Target: a DUF429 domain-containing protein from Actinomycetes.

Target sequence: MDACRAGWVGAFLPPQGRGLVGVAVAPTVAALLRLGGDVAVVGVDIPIGLPDRTRRQADVRTRVLLGGAKASSVFTTPTRAALEEPDYAVANVRNRERAGMGLSRQAHALRTSVLEVDAWVRAGPPCPVHEVHPEASFALMTGATLTTRKRTPEGARERRAALASVGIEAPDVPPRGAGLDDLLDACAAAWSAHRVRHGRALTLPEEPEVFADGIPAAIHV

Starting minibinder sequence: NRRRRRERREFIERERRHLKKLFRRHRKKFPDDPDENEKIKKLMKQIDEFIDELIREMMEEEEED

Here is the predicted structure of the unmutated complex.
């Protein structure tokens, strides 16, 4: 699952993790999961396990894995207190008070999506839900951090080739309400979710942090 | 600021060690997947090169101080 203009875009893999069953867009993660039928595991590109006062190790280690080329694609997850503030100026002050760091407008813009998934995970979803990072997924598919920008034709070709190398057949045209970059990211997230299902994922950190919310915080690749 | 740069350097080296340990454990756990193990080895090399360059730049900054 990956966030998009219409809500969330999902790519559905068959049990063997190759090919593609289909793609869908829905306004919520719960609605998207229902469109998938008997989904065994979800990979979502959004923070799960929200920090109280510090950076998450998941963000730090994924940034180190990606290196200079894509380290900026891994932003620091805001504190829970900051995410709970709808006004950016207040949220920015709150994050500085709790973590000693400012809050970007981009990170705050994800607030609604982050809190939706947080509420969903805390309510007990019908299957396991894991945080993934598509750029890290692509890096493992290929053995190197991708260097192209995902919103360019070159970036789309590189990502499609990575998916093909692991047997995933992404559609040429994204579903209505999502960009091509959103779809390709959703495919990569599904690949990492399949790896978690079969006990083959790399977990960053290997021993997940647990903050006050009690939710293990790790990115799975 | 000298103390801060030293702490940042030590932090980065610790994170490198954690990733290398994770990658080695994963390769040992799944020795029968040579394609993935090769990709993990390439990633480990990329990470080492990135961190070596980053540490070198930090050492040059210390010498200028």
């Amino acid at each position: 699952m990956d966030a998009c203009r219409a809500g969330w875009v999902g790519a559905f893999l068959p049990p063997q993790g190759r090919g593609l069953v289909g793609v869908a867009v829905a306004p919520t993660v719960a609605a998207l999961l229902r469109l998938g039928g008997d989904v065994a595991v979800v990979g979502v590109d959004i923070p799960i396990g929200l920090p109280d006062r510090t950076r998450r190790q998941a963000d730090v280690r994924t940034r180190v894995l990606l290196g200079g080329a894509k380290a900026s694609s891994v932003f620091t997850t805001p504190t829970r207190a900051a995410l709970e503030e709808p006004d950016y100026a207040v949220a920015n002050v709150r994050n500085r008070e709790r973590a000693g760091m400012g809050l970007s407008r981009q990170a705050h813009a994800l607030r609604t999506s982050v809190l939706e998934v947080d509420a969903w995970v805390r309510a007990g979803p019908p299957c396991p839900v894991h945080e993934v990072h598509p750029e890290a997924s692509f890096a493992l598919m290929t053995g190197a951090t991708l260097t192209t920008r995902k919103r360019t034709p070159e970036g789309a070709r590189e990502r499609r080739a990575a998916l093909a190398s692991v047997g995933i057949e992404a559609p040429d045209v994204p579903p209505r309400g999502a960009g091509l970059d959103d779809l390709l990211d959703a495919c990569a997230a599904a690949w990492s979710a399949h790896r978690v299902r079969h006990g083959r994922a790399l977990t960053l950190p290997e021993e997940p942090e647990v903050f006050a919310d009690g939710i293990p915080a790790a990115i799975h690749v | 600021n000298r103390r801060r740069r030293r702490e940042r350097r030590e932090f980065i080296e610790r994170e490198r060690r954690h990733l290398k340990k994770l990658f080695r454990r994963h390769r040992k756990k799944f020795p029968d997947d040579p394609d993935e193990n090769e990709k993990i080895k390439k990633l480990m090399k990329q990470i080492d090169e990135f961190i070596d360059e980053l540490i070198r730049e930090m050492m040059e900054e210390e010498e200028e101080d």

All structures and binding effects described here are computed predictions, not measurements.

## Round 1: K39I/K42R

With K39I/K42R, the design is expected to be a weaker binder than the starting sequence, which serves as the first reference. Both positions lie in the binder's second helix. Lys39 hydrogen-bonds to the backbone of target Met141 and rests against Met141, Thr142 and Gly143, whereas isoleucine cannot make that bond and touches Leu140 and Gly143. Arg42 keeps the lysine's contact with target Gly143 and adds a hydrogen bond to the Thr142 backbone.

Elsewhere, binder Leu19 and Ile40 lose their contacts with target Leu65 and Leu140, respectively, while binder Glu36 gains a salt bridge to target Arg200. Lost hydrophobic packing may outweigh the new polar contacts, but this round cannot separate the two edits.

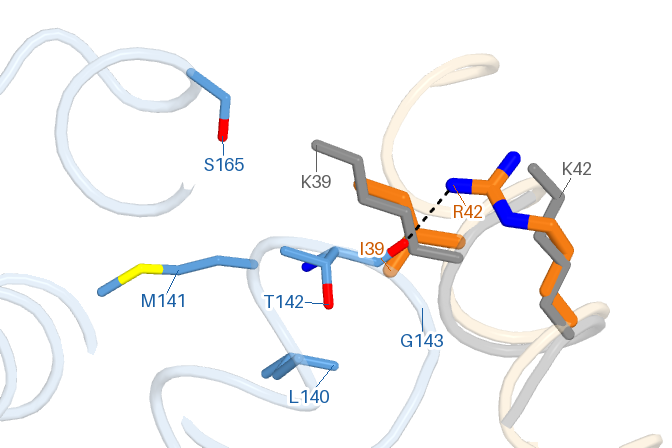
K39I/K42R beside target Leu140 through Gly143, with old side chains in gray, new ones in orange and target residues in blue. The close-ups each come from a single predicted structure, whose polar contacts are dashed; the text counts only contacts that most of the models share.

## Round 2: F50N

F50N leaves predicted affinity about the same, and the reference stays. Phe50, farther along the second helix, lies against the target's Gly67–Gly68 loop, which the smaller, polar asparagine only grazes. Binder Gln46 gains a hydrogen bond to the backbone of target Leu65 and binder Ile47 reaches target Val64, while the hydrogen bonds from binder His18 and Leu43 disappear. The aromatic ring appears dispensable, perhaps because glycines offer it no side chains to interlock with.

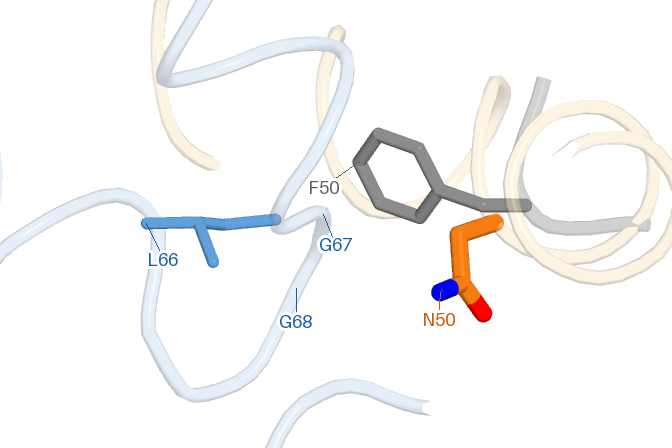
F50N next to target Leu66, Gly67 and Gly68.

## Round 3: E15W/I40R

Predicted affinity falls sharply with E15W/I40R. In the reference, Glu15 in the binder's first helix forms a salt bridge with target Arg61 and touches Val60, and Ile40 in the second helix sits against target Leu140. The variant cannot be placed on the target with confidence, so its contacts are unknown. Removing the charge partner of Arg61 could be costly, as could putting a charge beside a leucine, and either or both may be responsible.

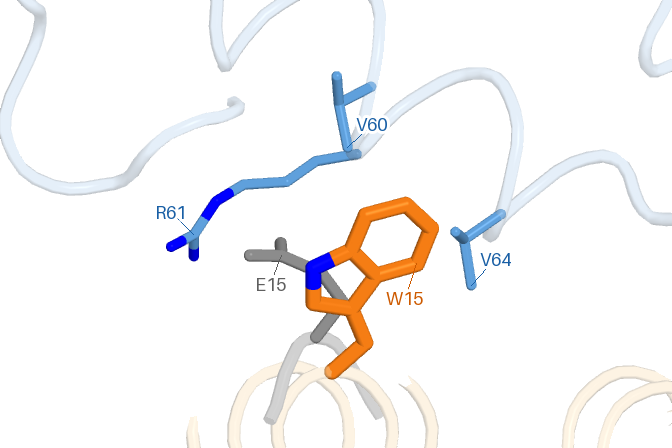
E15W with target Val60, Arg61 and Val64.

## Round 4: L43V

L43V is expected to give a weaker binder. Leu43, in the binder's second helix, fits against target Ala139, Leu140, Gly143 and Ala144. Valine keeps the backbone hydrogen bond to Gly143 and picks up Leu65, but loses Ala139, Leu140 and Ala144. Binder Leu19 and Ile40 also lose hydrophobic contacts. The shorter side chain probably leaves this largely nonpolar patch underfilled.

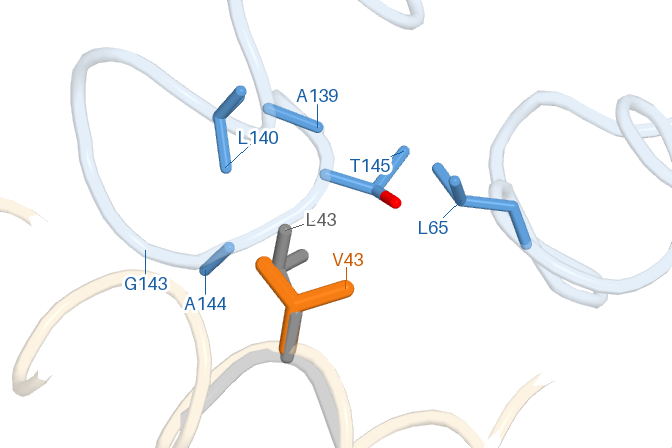
L43V among target Leu65, Ala139, Leu140 and Gly143 through Thr145.

## Round 5: I12L

Predicted affinity rises with I12L, and this design becomes the reference. Position 12, in the binder's first helix, has no consistent contact with the target as either residue. The changes occur nearby: binder Glu15 shifts from target Val60 to Val64, and binder Leu19 adds a contact with target Arg61. Binder His18 loses its hydrogen bond to Arg61, and binder Ile40 leaves target Leu140.

These contacts do not clearly explain the gain. Leucine generally suits a helix better than the β-branched isoleucine, so it may steady the helix or adjust how it sits.

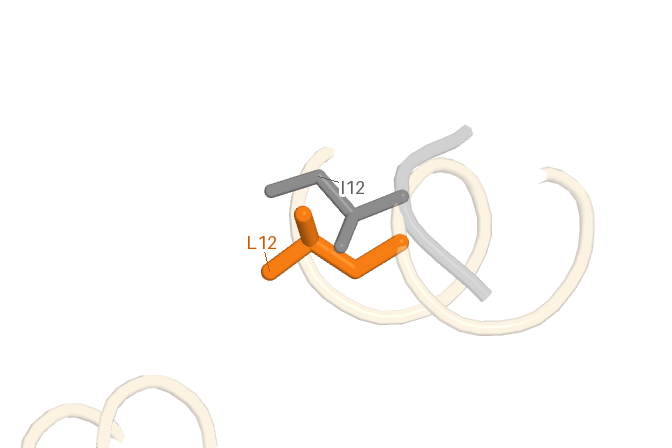
I12L, with no target residue close enough to be drawn.

## Round 6: L43I

Predicted affinity holds roughly steady with L43I, so the reference keeps its leucine. Isoleucine gives up target Ala139, Ala144 and the backbone hydrogen bond to Gly143, but still touches Leu140 and Gly143 and adds Leu65. Binder Gln46 also bonds to the backbone of target Leu65. Set beside the valine result, this suggests that enough hydrophobic volume matters more here than the exact branching.

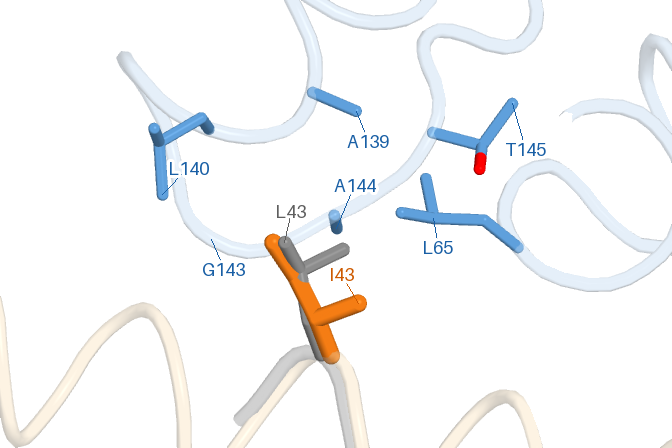
L43I with target Leu65, Ala139, Leu140 and Gly143 through Thr145.

## Round 7: F30L

The F30L variant is expected to be a weaker binder. Phe30 sits in the loop between the binder's helices and lies against target Arg200, as does the leucine replacing it. Binder Glu36 gains a salt bridge to Arg200, while binder Leu19 loses target Arg61. A flat aromatic ring can pair with arginine's charged group in a way leucine cannot, which may be part of the cost, although the ring may also help shape the loop.

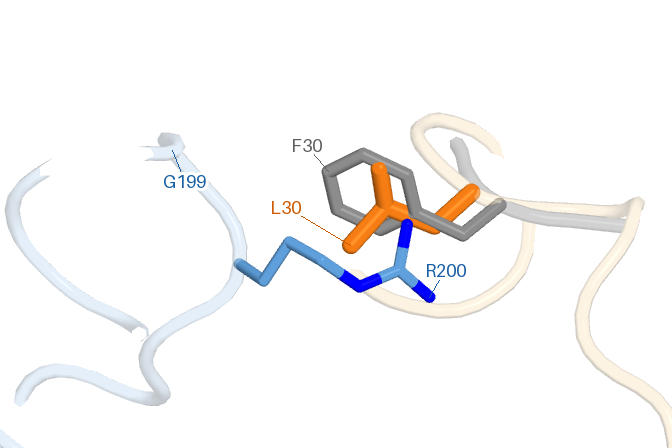
F30L beside target Gly199 and Arg200.

## Round 8: K39A

K39A makes little difference to predicted affinity and is not carried forward. Alanine loses the lysine's hydrogen bond to target Met141 and only brushes Leu140, Thr142 and Gly143, while binder Gln46 gains its bond to the target Leu65 backbone. Lys39 thus seems to contribute less than its contacts imply, and losing its hydrogen bond is unlikely to explain round 1 by itself.

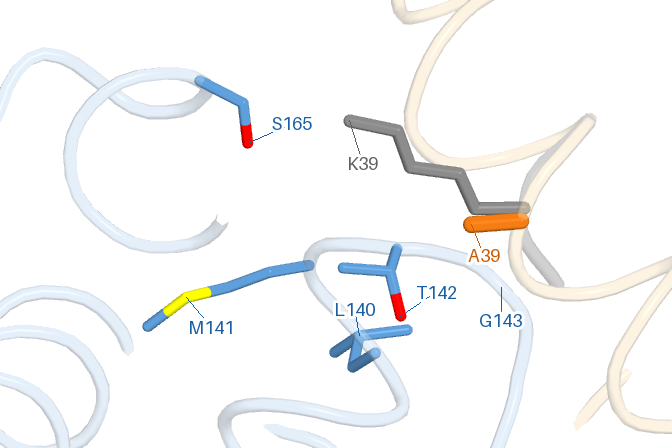
K39A near target Leu140 through Gly143.

## Round 9: F30D/L43W

F30D/L43W is expected to be a much weaker binder. Asp30 replaces the ring's packing on target Arg200 with a salt bridge. Trp43 retains all of the leucine's contacts, adds target Leu65 and Ala136, and hydrogen-bonds to Thr145. Binder Ile40 and Gln46 also gain contacts, though binder Leu19 loses target Arg61.

The added contacts do not explain the drop. Tryptophan may crowd the patch, or an exposed salt bridge may be a poor substitute for the ring, but neither edit is isolated.

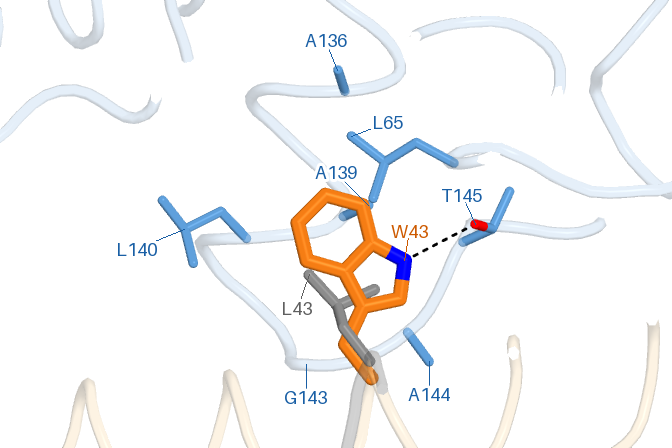
L43W among target Leu65, Ala136, Ala139, Leu140 and Gly143 through Thr145.

## Round 10: E36I/L43A

With E36I/L43A, predicted affinity falls steeply. No reliable bound arrangement emerges, so only the old contacts can guide interpretation. Glu36, early in the binder's second helix, forms a salt bridge with target Arg195 that isoleucine cannot make. Alanine at 43 removes even more hydrophobic volume than valine did. Both are plausible costs, and their shares are unknown.

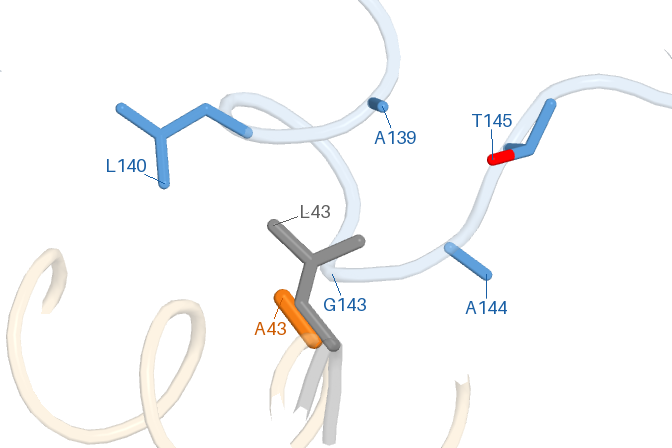
L43A with target Ala139, Leu140 and Gly143 through Thr145.

## Round 11: L22V/F30W

Predicted affinity falls with L22V/F30W. Leu22, in the binder's first helix, touches Leu202 on a target strand as well as Glu206, and the shorter valine reaches only Glu206. Trp30 still lies against target Arg200, which gains a salt bridge from binder Glu36. Binder Glu15 and Leu19 lose their packing on target Val64 and Arg61, respectively. Poorer coverage of Leu202 is a reasonable explanation, but the larger ring at 30 could also disturb the fit.

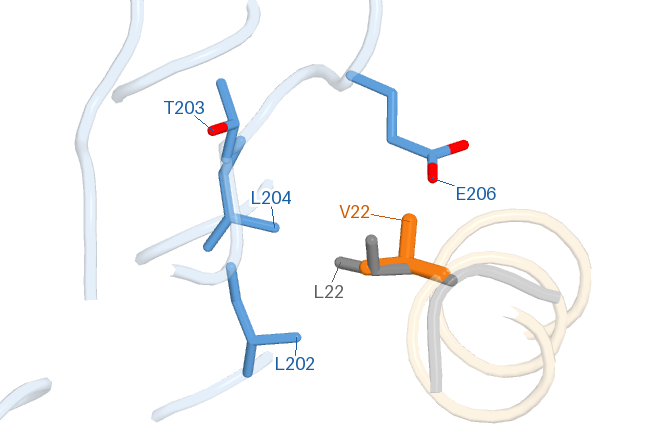
L22V beside target Leu202, Thr203, Leu204 and Glu206.

## Round 12: H18F

H18F is expected to bind about as well as the reference, which stays in place. Histidine and phenylalanine both rest against target Arg61 from the binder's first helix, and the histidine has had no hydrogen bond there since round 5. Binder Leu43 trades target Leu140 and Ala144 for Leu65. Either ring appears adequate beside this arginine.

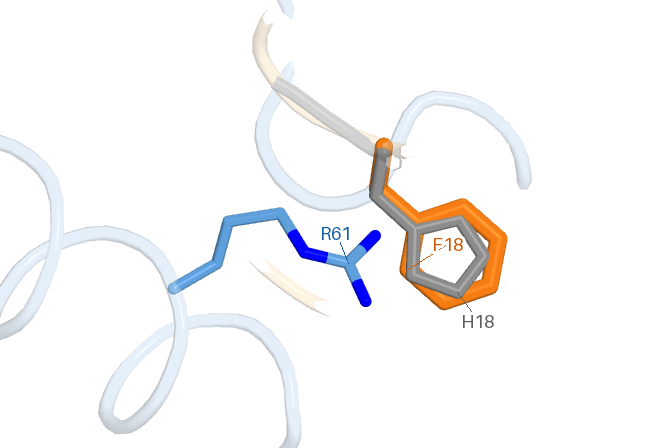
H18F against target Arg61.

## Round 13: K42R

On its own, K42R leaves predicted affinity essentially unchanged and is not kept. As in round 1, arginine touches target Gly143 and adds a hydrogen bond to the Thr142 backbone, which may gain little over bonding to water. The earlier loss therefore points toward Ile39 or the pairing of the two edits, although the reference has since changed at position 12.

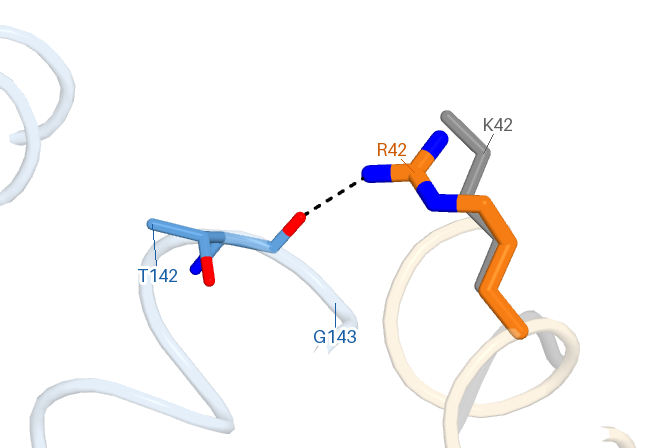
K42R beside target Thr142 and Gly143.

## Round 14: K29R

Predicted affinity barely moves with K29R, and the reference is retained. At the end of the binder's first helix, both lysine and arginine only skim target Gly199. The edit preserves the charge at the rim of the interface and alters no other contact, consistent with a neutral result.

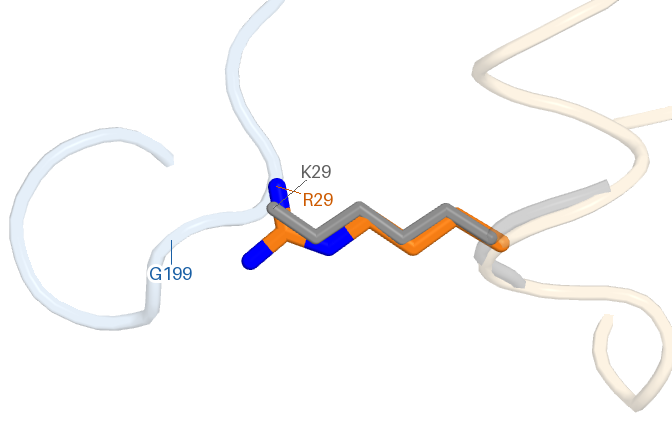
K29R near target Gly199.

## Round 15: I47V/F50N

I47V/F50N is expected to be a stronger binder and becomes the reference. Val47, in the second helix, keeps the isoleucine's contact with target Leu65, while Asn50 largely gives up the ring's contact with Gly67 and Gly68. Binder Gln46 gains a hydrogen bond to the backbone of target Leu65, but that bond also appears in neutral variants and is unlikely to be the whole reason.

Two smaller side chains may let the helix settle more comfortably. F50N alone was neutral on the starting design, which hints at a role for Val47 or the combination, but I47V is never tested alone.

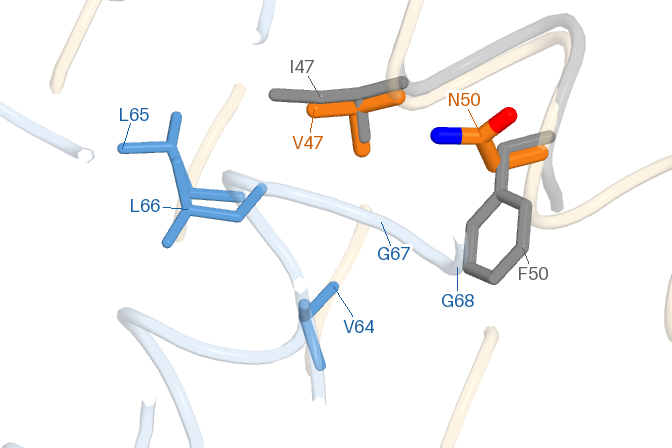
I47V/F50N with target Val64 through Gly68.

## Round 16: F23M/M59Y

Predicted affinity falls with F23M/M59Y. Phe23, in the binder's first helix, spans target Leu65 and Leu202, whereas methionine makes only glancing contact with Leu65. Position 59, late in the second helix, has no lasting target contact before or after. Binder Leu19 loses target Arg61 and Leu65, and binder Glu15 moves from target Val64 to Arg61. New contacts from binder Ile40 and Asn50 apparently do not compensate. Losing the ring between the two leucines is the likelier cause, though an indirect effect of Tyr59 remains possible.

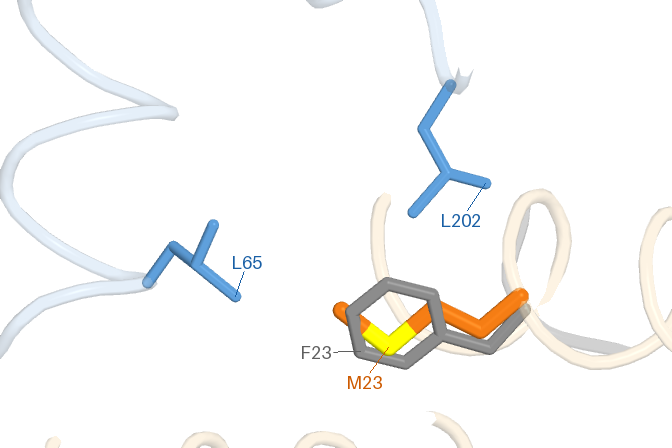
F23M with target Leu65 and Leu202.

## Final design and what the target favors

The best design by prediction comes from round 15. It carries I12L/I47V/F50N, has a confidently modelled interface and is expected to be a stronger binder than the start.

Final sequence: NRRRRRERREFLERERRHLKKLFRRHRKKFPDDPDENEKIKKLMKQVDENIDELIREMMEEEEED

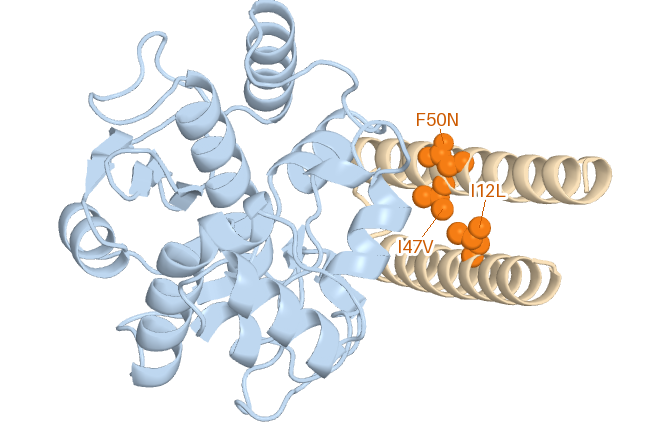
The final complex, with the target in pale blue, the binder in pale orange and side chains that differ from the start as orange spheres.

The predictions favor hydrophobic coverage of target Val64, Leu65 and Leu202, supplied by binder Leu19, Leu22, Phe23 and Val47. Binder position 43 does best with leucine or isoleucine near target Leu140 and Gly143, and phenylalanine is the best option tried at binder position 30, against target Arg200. Leucine is preferred to isoleucine at binder position 12, away from the interface, and the smaller Val47 and Asn50 are favored as a pair.

Around this core, binder Glu15, Arg25, Asp33 and Glu36 pair with target Arg61, Glu206, Arg200 and Arg195, respectively, and binder Gln46 hydrogen-bonds to target Leu65 and Thr145. These are sensible to preserve, although none is tested alone. Binder positions 18, 29, 39 and 42 tolerate the single edits tried.

The predictions argue against shrinking binder Leu43 or exchanging Phe30 for leucine. On the less direct evidence of paired edits, they also discourage replacing binder Glu15, Leu22, Phe23 or Glu36, and placing isoleucine at 39, arginine at 40 or tryptophan at 43. Extra contacts alone are no assurance of higher predicted affinity.